# A nanobody against a RelE/ParE family toxin

The target is a Bacteroidota protein of the RelE/ParE family, the toxin component of a type II toxin-antitoxin system. Its binding site is mostly helical, with a hydrophobic surface running from Y15 to V35, a polar stretch containing N36, E39 and D43, and a neighbouring strand that carries W7. The binder is a 113-residue nanobody. All structures and changes in binding described here are computed, not measured.

Target sequence: MALKIEWTANAIEDYKQVVDYLLKEWPLKVAADFVNNLEERVDNLNSFPNIGMASLKDPSIRSIVITKHNKLYYRNSPGKIEILGIFDTRQSPGKNKYD

Starting nanobody: QVQLQESGGGLVQPGGSLRLSCAASGTNLRSSNTGWYRQAPGKERELVASISPFGIIIYAESVEGRFTISRDNVKNTLYLQMNSLKPEDTAMYYCRDQNRNSWGQGTQVTVSS

This is the structural model for those sequences.
């Protein structure tokens, strides 16, 4: 565990909102699978911090696809990975402040 | 080697409470998606509650508001506080470390008058 992974308040709120949505609108298994997937992918950033697609606006910001409907955005800095948010790709493009 | 040992089951009257514990060794529960599952006779094993490393908690609808999952990272122990128990909660309850795909042996909960 070489890198410190930190979650911003915005990212924590995004995460909870996605889980709440899935629990309301989808079978329990879908929500449980999302949680497992997301946290495994975040943990893998310790080993592969540059696996995500770099933002054109800010090359220090990268994204990975979690589901066909969700991208996770993070900043890769020396010694630290900062989880910035989770964006629902079905939302209006103007609401995505990282692309 | 991962070992999960459940305890705290028993016979209880409807409306009663029980607290299940799952002591873990060979793995750190703080770094795993862990949870409680149950299986009644003749039924499939079903998720009751889970807690992720970052503390995201999921409950089955049938137990939400009555059961509380928690994790003690110092004791490396997972808990399930079960309140307002109903006969339909009768089942064998299992602790699971999902990342290691490991299961305990189970503890029986029986809710009967």
């Amino acid at each position: 565990m070489a890198l410190k992974i930190e979650w911003t308040a915005n990212a924590i709120e995004d995460y909870k909102q996605v889980v709440d949505y899935l629990l309301k609108e989808w079978p329990l298994k879908v929500a449980a699978d999302f949680v497992n997937n997301l946290e495994e992918r975040v943990d893998n950033l310790n080993s592969f911090p540059n696996i995500g697609m770099a933002s054109l606006k800010d090359p220090s910001i990268r994204s990975i696809v979690i589901t066909k409907h969700n991208k996770l955005y993070y900043r890769n800095s020396p010694g630290k990975i900062e989880i910035l948010g989770i964006f629902d790709t079905r939302q209006s493009p103007g609401k995505n402040k990282y692309d | 080697q991962v070992q999960l040992q459940e305890s705290g089951g028993g016979l209880v009257q409807p409306g009663g409470s029980l607290r299940l514990s799952c002591a873990a060794s060979g793995t750190n529960l703080r770094s795993s998606n862990t949870g409680w599952y149950r299986q009644a006779p003749g039924k499939e094993r079903e998720l009751v509650a889970s807690i992720s490393p970052f503390g995201i908690i999921i409950y089955a609808e049938s137990v939400e508001g009555r059961f509380t999952i928690s994790r003690d990272n110092v004791k490396n122990t997972l808990y399930l506080q079960m309140n307002s128990l109903k006969p339909e909660d009768t089942a064998m309850y299992y602790c699971r470390d999902q990342n290691r795909n490991s299961w305990g042996q189970g503890t029986q909960v029986t809710v009967s008058s």

Numbering runs sequentially along each chain and follows no antibody scheme.

At the start, the nanobody's CDR2 loop supplies most of the contacts. Its S52 and the backbone of F54 hydrogen-bond to target E39, while the F54 ring rests on target W7. Binder I56 lies against target Y15, V19 and V35, and binder I58 against target L28, A31, A32 and V35. Elsewhere in the binder, N33 of CDR1 hydrogen-bonds to target N36, and framework L47 touches target L28.

Each round makes replacements in the nanobody and compares the result with the baseline, the best design so far.

## CDR2 and the helical face

Round 1 combines S52N, I56V and Y59T. With these in place, the target is predicted to be engaged far worse than by the starting design. No reliable pose emerges, so only the old contacts offer clues. Asparagine may not reproduce the serine's hydrogen bond to target E39, and valine has less reach toward target Y15, V19 and V35. Binder Y59 only grazes target L28 to begin with.

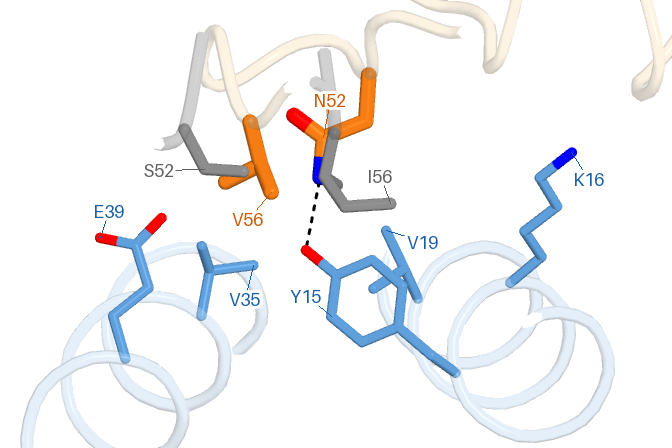
Binder replacements I56V and S52N near target Y15, V19, V35 and E39, with old side chains gray, new ones orange and target residues blue. The close-ups each come from a single predicted structure, whose polar contacts are dashed; only those that persist from model to model count as bonds in the text.

Round 2 brings S31L, F54Y and I58L. The short version: likely better binding, and all three enter the baseline. Binder Y54 keeps the contact with target W7 and the backbone bond to E39, adds packing on E39 and V42, and hydrogen-bonds to D43, as its new hydroxyl allows. Binder L58, branched farther from the backbone than isoleucine, trades target V35 for L23. Binder position 31 has no steady contact before or after. Either CDR2 change could account for the gain.

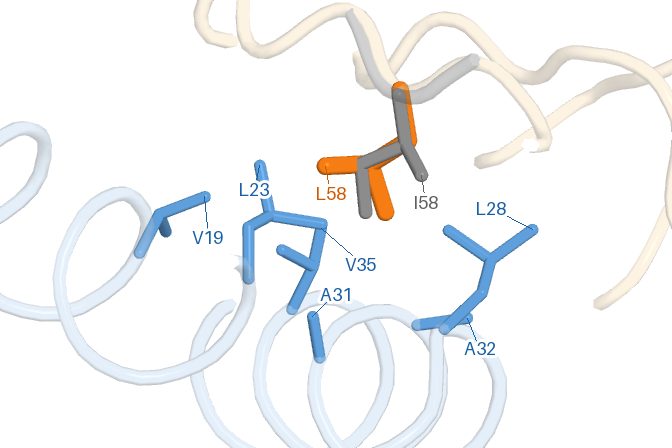
Binder I58L among target L23, L28, A31, A32 and V35.

Round 3 tests L58W alone, which makes predicted binding far weaker. The complex cannot be modelled with confidence. The leucine fits among target L23, L28, A31 and A32, and a rigid double ring is probably too bulky to take its place.

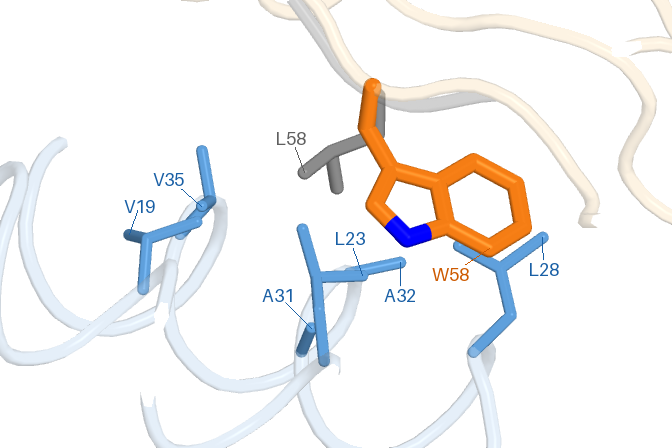
Binder L58W, overlaid on the earlier pose, beside target L23, L28, A31 and A32.

Round 4 tries L58H. Owing to this replacement, the modelled complex weakens greatly and has no dependable pose. Histidine is smaller than tryptophan, but it is flat and polar, and these leucines and alanines offer its nitrogens no side-chain partner. Together, the two rounds suggest a preference for a compact aliphatic group.

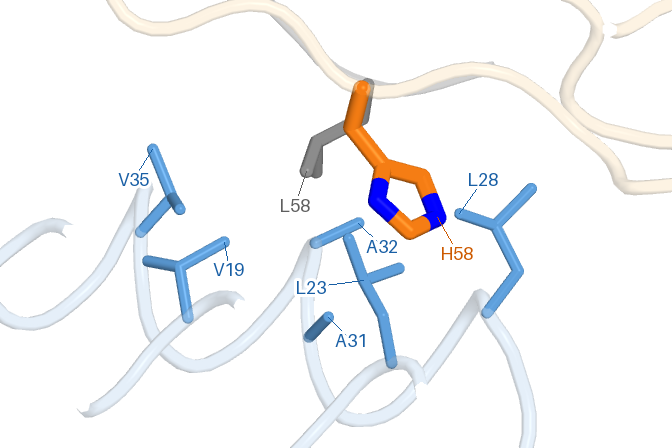
Binder L58H, overlaid on the earlier pose, beside target L23, L28, A31 and A32.

Round 5 pairs Y54F with I56V. With both in place, the target is predicted to be engaged far worse than by the baseline. The pose is uncertain, but the chemistry is simple: one change removes the hydroxyl available to target D43, and the other trims a carbon from the hydrophobic contact. Since the starting design docks with F54, suspicion falls more on the valine.

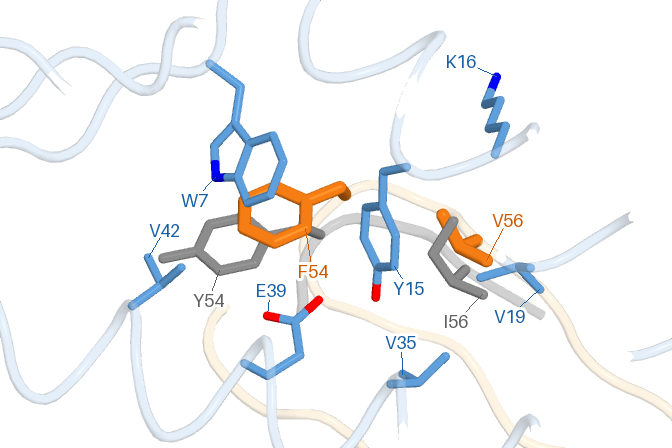
Binder Y54F and I56V with target W7, Y15, V19, V35, E39 and V42.

Round 6 introduces S52G, Y54W and I56T. In short, much worse binding is likely, and no convincing arrangement is found. Glycine lacks the hydroxyl that bonds to target E39, tryptophan reshapes the ring beside W7 and D43, and threonine brings polarity to a hydrophobic surface. Their effects cannot be separated.

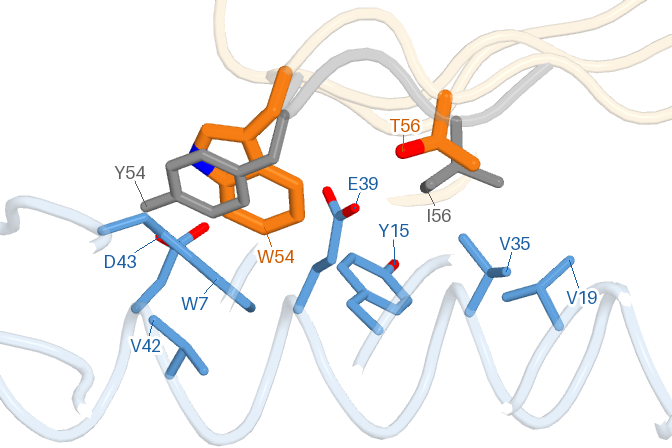
Binder Y54W and I56T, overlaid on the earlier pose, near target W7, Y15, V19, V35 and D43.

Round 7 combines S52Y, P53H and I56E, which make expected binding far weaker. The binder's placement is unresolved. Binder P53 makes only glancing contact with target E39, but the other changes remove the serine that bonds to E39 and put a charge where isoleucine meets target V19 and V35. Burying that carboxylate would probably be costly.

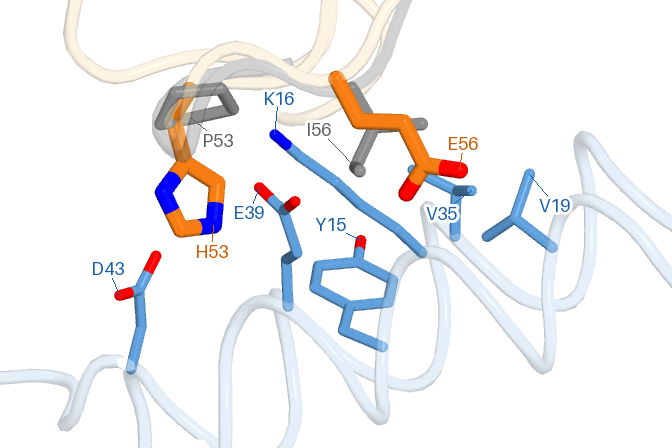
Binder I56E and P53H, overlaid on the earlier pose, near target Y15, V19, V35, E39 and D43.

## CDR1 and the flanks of CDR2

Round 8 makes L31Y and Y59V. Owing to the pair, the modelled complex weakens. Binder position 31 still has no steady partner, and V59 skims target L28 just as the tyrosine does. The differences appear elsewhere: binder Y54 loses its backbone bond to target E39, and target V35 passes from binder I56 to L58. An indirect effect on the loop is possible, though the contacts do not settle the cause.

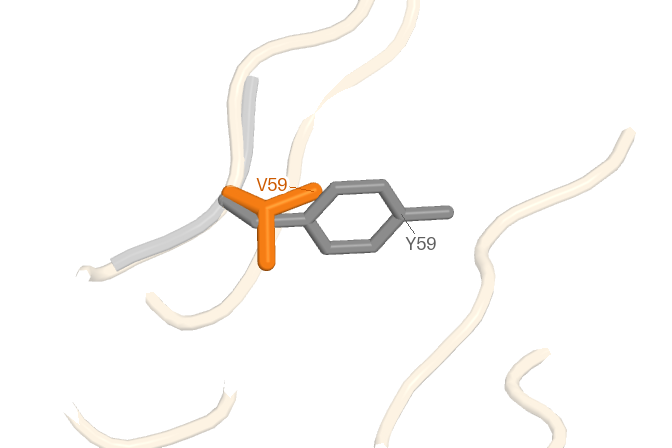
Binder Y59V, with no target residue close enough to be drawn.

Round 9 joins L31Y, I56V and Y59M. With this set in place, predicted engagement is far worse than the baseline's. No trustworthy pose results. Binder positions 31 and 59 contribute little direct contact, which again points to the shortened side chain at 56, although I56V is never tested alone.

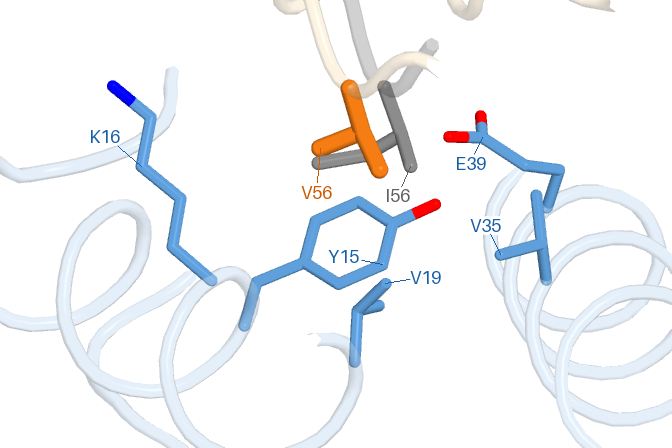
Binder I56V near target Y15, K16, V19, V35 and E39.

Round 10 tests S52K with Y59A. The short version: likely much worse binding, with no settled pose. Lysine might seem a natural partner for target E39, but its charge sits far beyond the reach of the serine hydroxyl and may overshoot the carboxylate. Losing the ring at binder position 59 could also contribute.

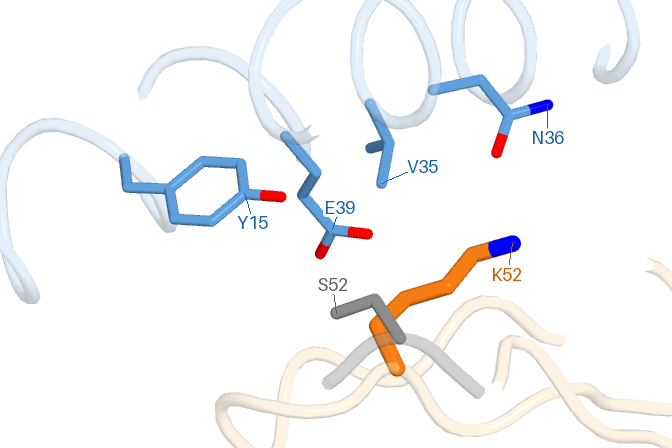
Binder S52K near target Y15, V35, N36 and E39.

## CDR3, CDR1 and the hydrophobic patch

Round 11 pairs N28G in CDR1 with Q98Y in CDR3. They make predicted binding stronger, and both join the baseline. Binder Y98 lies against target N36, as the glutamine does, but offers a broader, more rigid surface. Binder N33 regains a hydrogen bond to N36 that has lapsed since the start, while position 28 has no steady contact in either form. The gain comes despite binder Y54 losing its backbone bond to target E39 and its contact with V42, and binder I56 losing target V35. A better fit around N36 is plausible, but the glycine may also matter.

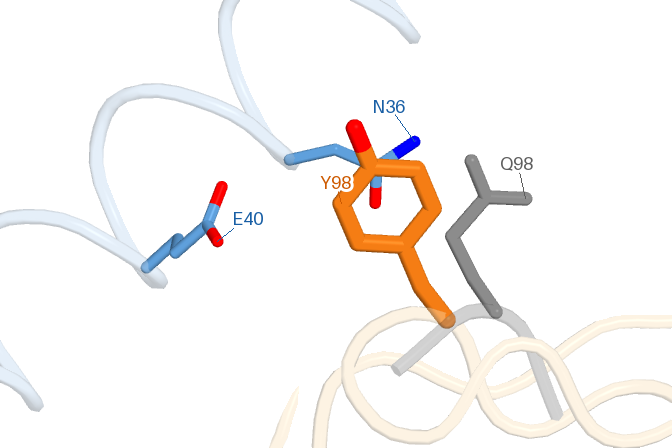
Binder Q98Y beside target N36 and E40.

Round 12 introduces L58P and Y98D. Owing to these, the complex is expected to weaken severely, and its geometry is left undetermined. Proline constrains the backbone and lacks leucine's reach toward target L23, L28 and A32. Aspartate swaps the ring on target N36 for a negative charge near an already acidic helix.

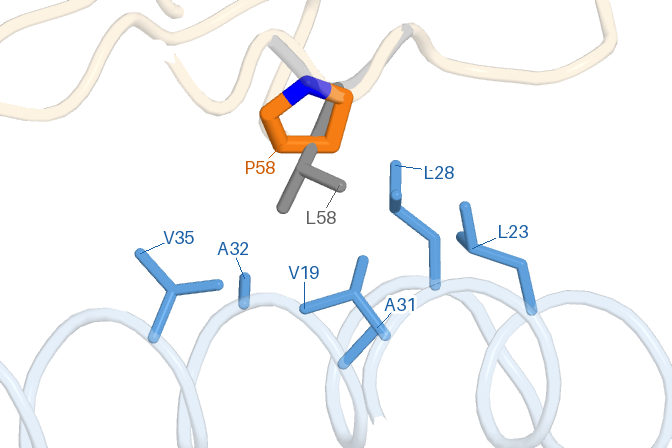
Binder L58P, overlaid on the earlier pose, beside target L23, L28, A31 and A32.

Round 13 combines R30W and L58M. With them in place, the target is predicted to be engaged far worse than by the baseline. No credible pose is obtained. Methionine is hydrophobic but unbranched and flexible, so it may fill leucine's space poorly. Binder R30 only brushes target D43, yet its positive charge could still be useful there.

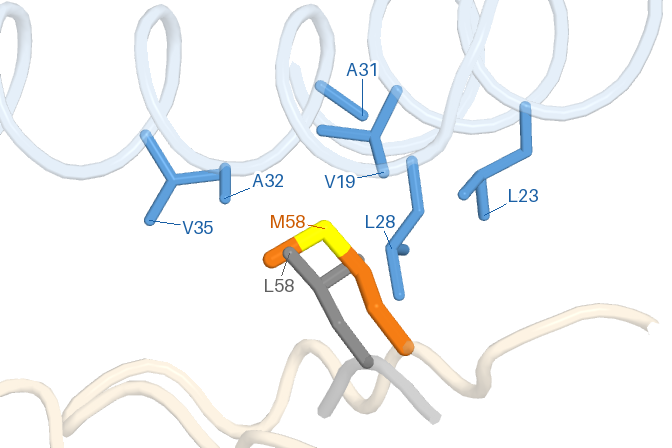
Binder L58M among target L23, L28, A31 and A32.

Round 14 makes Y59G and Y98F. In brief, worse binding is likely. Binder F98 still rests on target N36, and position 59 stays marginal, but binder N33 loses its hydrogen bond to N36 and binder L58 loses target L28. Glycine may loosen the backbone next to L58, or the missing hydroxyl may alter the arrangement around N36.

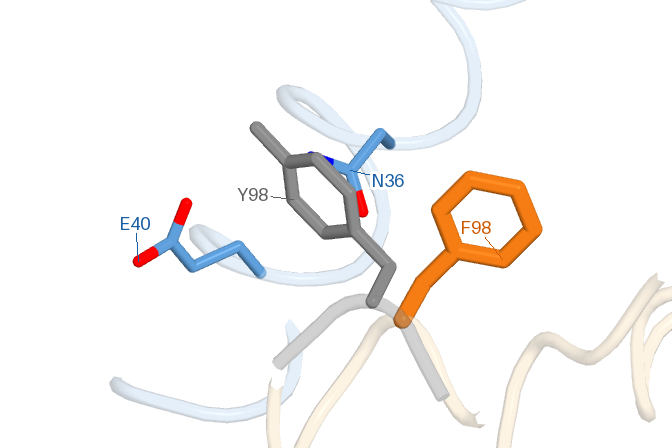
Binder Y98F beside target N36 and E40.

## The acidic patch and its neighbours

Round 15 tests P53R alone. It makes predicted binding stronger and is carried into the baseline. Where proline scarcely reaches target E39, arginine forms a backbone hydrogen bond to it, and also packs against target D43 and forms a salt bridge with it. Unlike proline, arginine has a backbone NH to donate, and its long, positive side chain suits this acidic surface. Binder Y54 recovers its backbone bond to E39 and its contact with target V42, and binder I56 returns to target V35, suggesting that the whole loop seats better.

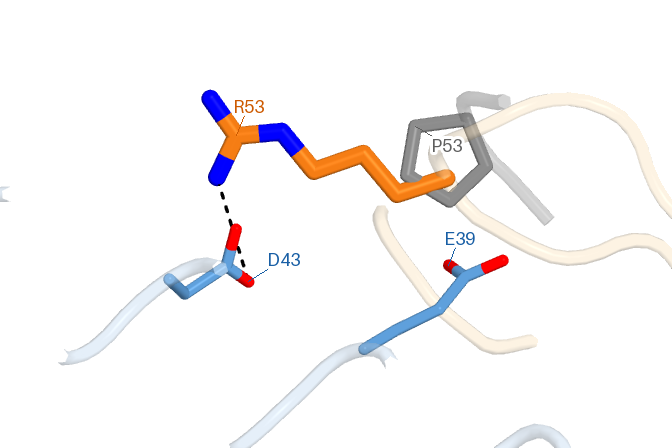
Binder P53R with target E39 and D43.

Round 16 combines Y54H, I56L and L58F. Owing to the three, the modelled complex weakens sharply and no firm pose remains. Binder Y54 by now spans target I5, W7, E39 and V42 while bonding to D43, a reach histidine probably cannot match. The other changes stay hydrophobic but alter branching and bulk, so oiliness alone may not suffice.

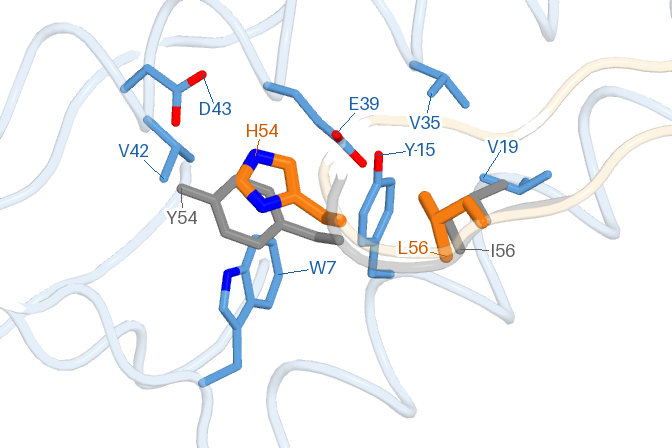
Binder Y54H and I56L, overlaid on the earlier pose, near target W7, Y15, V19, V35, V42 and D43.

Round 17 pairs Y54Q with L58R. With these in place, predicted engagement falls far below the baseline's. The docking is unreliable. Glutamine can hydrogen-bond but has no ring to lay against target W7, and arginine at 58 brings a charge to target L23, L28 and A32, none of which can compensate it.

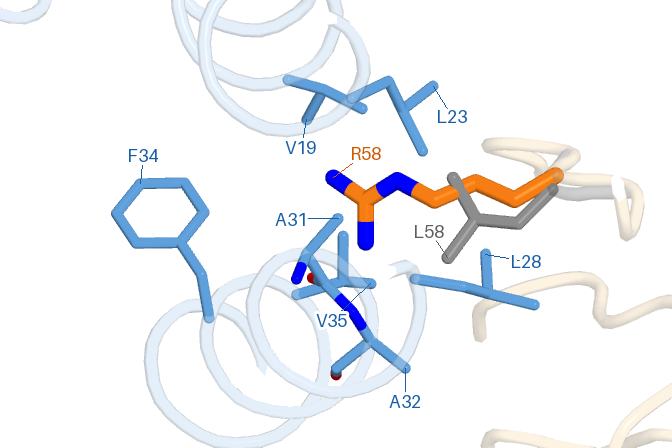
Binder L58R, overlaid on the earlier pose, beside target L23, L28, A31 and A32.

Round 18 introduces S52W and I56T. The short version: likely worse binding. Here a pose survives, so a large residue can be accommodated at binder position 52. The tryptophan packs on target V35, N36 and E39 but gives up the hydrogen bond to E39. The threonine hydrogen-bonds to target Y15 and keeps V35, while losing V19. Binder N33 and Y98 lose their respective bond and packing with target N36, and binder R53 no longer packs on D43. The new contacts apparently do not repay these losses.

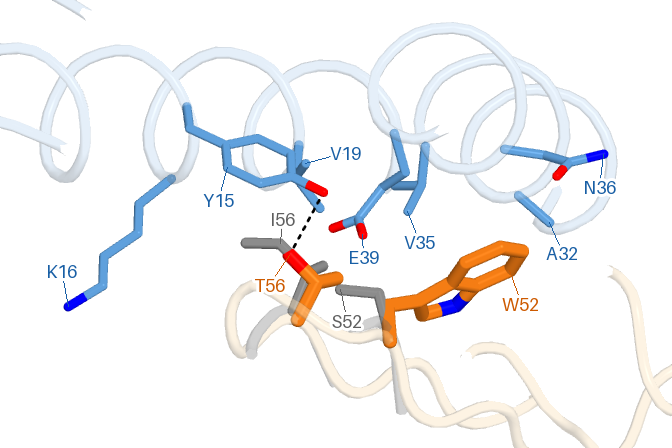
Binder I56T and S52W with target Y15, V19, V35, N36 and E39.

## What the target asks of a binder

The best design is the baseline from round 15, carrying N28G, S31L, P53R, F54Y, I58L and Q98Y. Its interface is modelled with confidence, and it is predicted to bind far better than the starting nanobody.

Final nanobody: QVQLQESGGGLVQPGGSLRLSCAASGTGLRLSNTGWYRQAPGKERELVASISRYGIILYAESVEGRFTISRDNVKNTLYLQMNSLKPEDTAMYYCRDYNRNSWGQGTQVTVSS

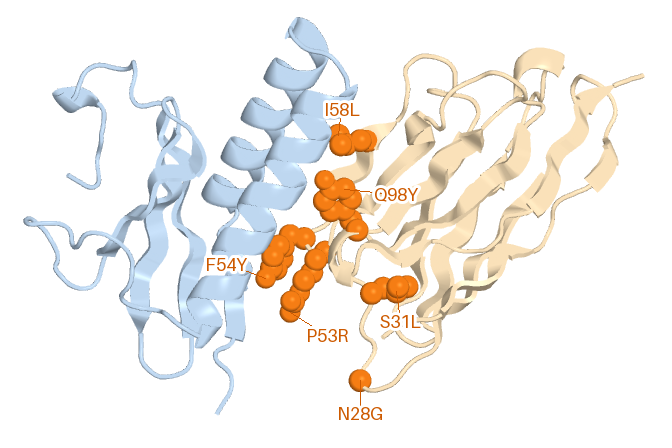
The whole final complex, with the target pale blue, the binder pale orange and side chains that differ from the start shown as orange spheres.

The predictions favor a CDR2 loop that is polar toward the target's acidic residues and aliphatic toward its hydrophobic patch. On the polar side, binder S52 and the backbones of 53 and 54 hydrogen-bond to target E39. Arginine at 53 pairs with target D43, the one gain traced to a single replacement. Tyrosine at 54 bonds to D43 as well and covers target I5, W7 and V42.

On the hydrophobic side, they favor branched aliphatic residues: binder I56 against target Y15, V19 and V35, and binder L58 against target L23, L28 and A32, supported by framework L47. At target N36, the preferred arrangement is a hydrogen bond from binder N33 and a tyrosine ring at 98.

The predictions argue against bulky or polar rings at binder position 58, and probably against charge at 56 or 58. Every variant that replaces S52, I56 or Y59 also fares worse, though always in combination with other changes, so these residues are best kept, including Y59 despite its slight contact with the target.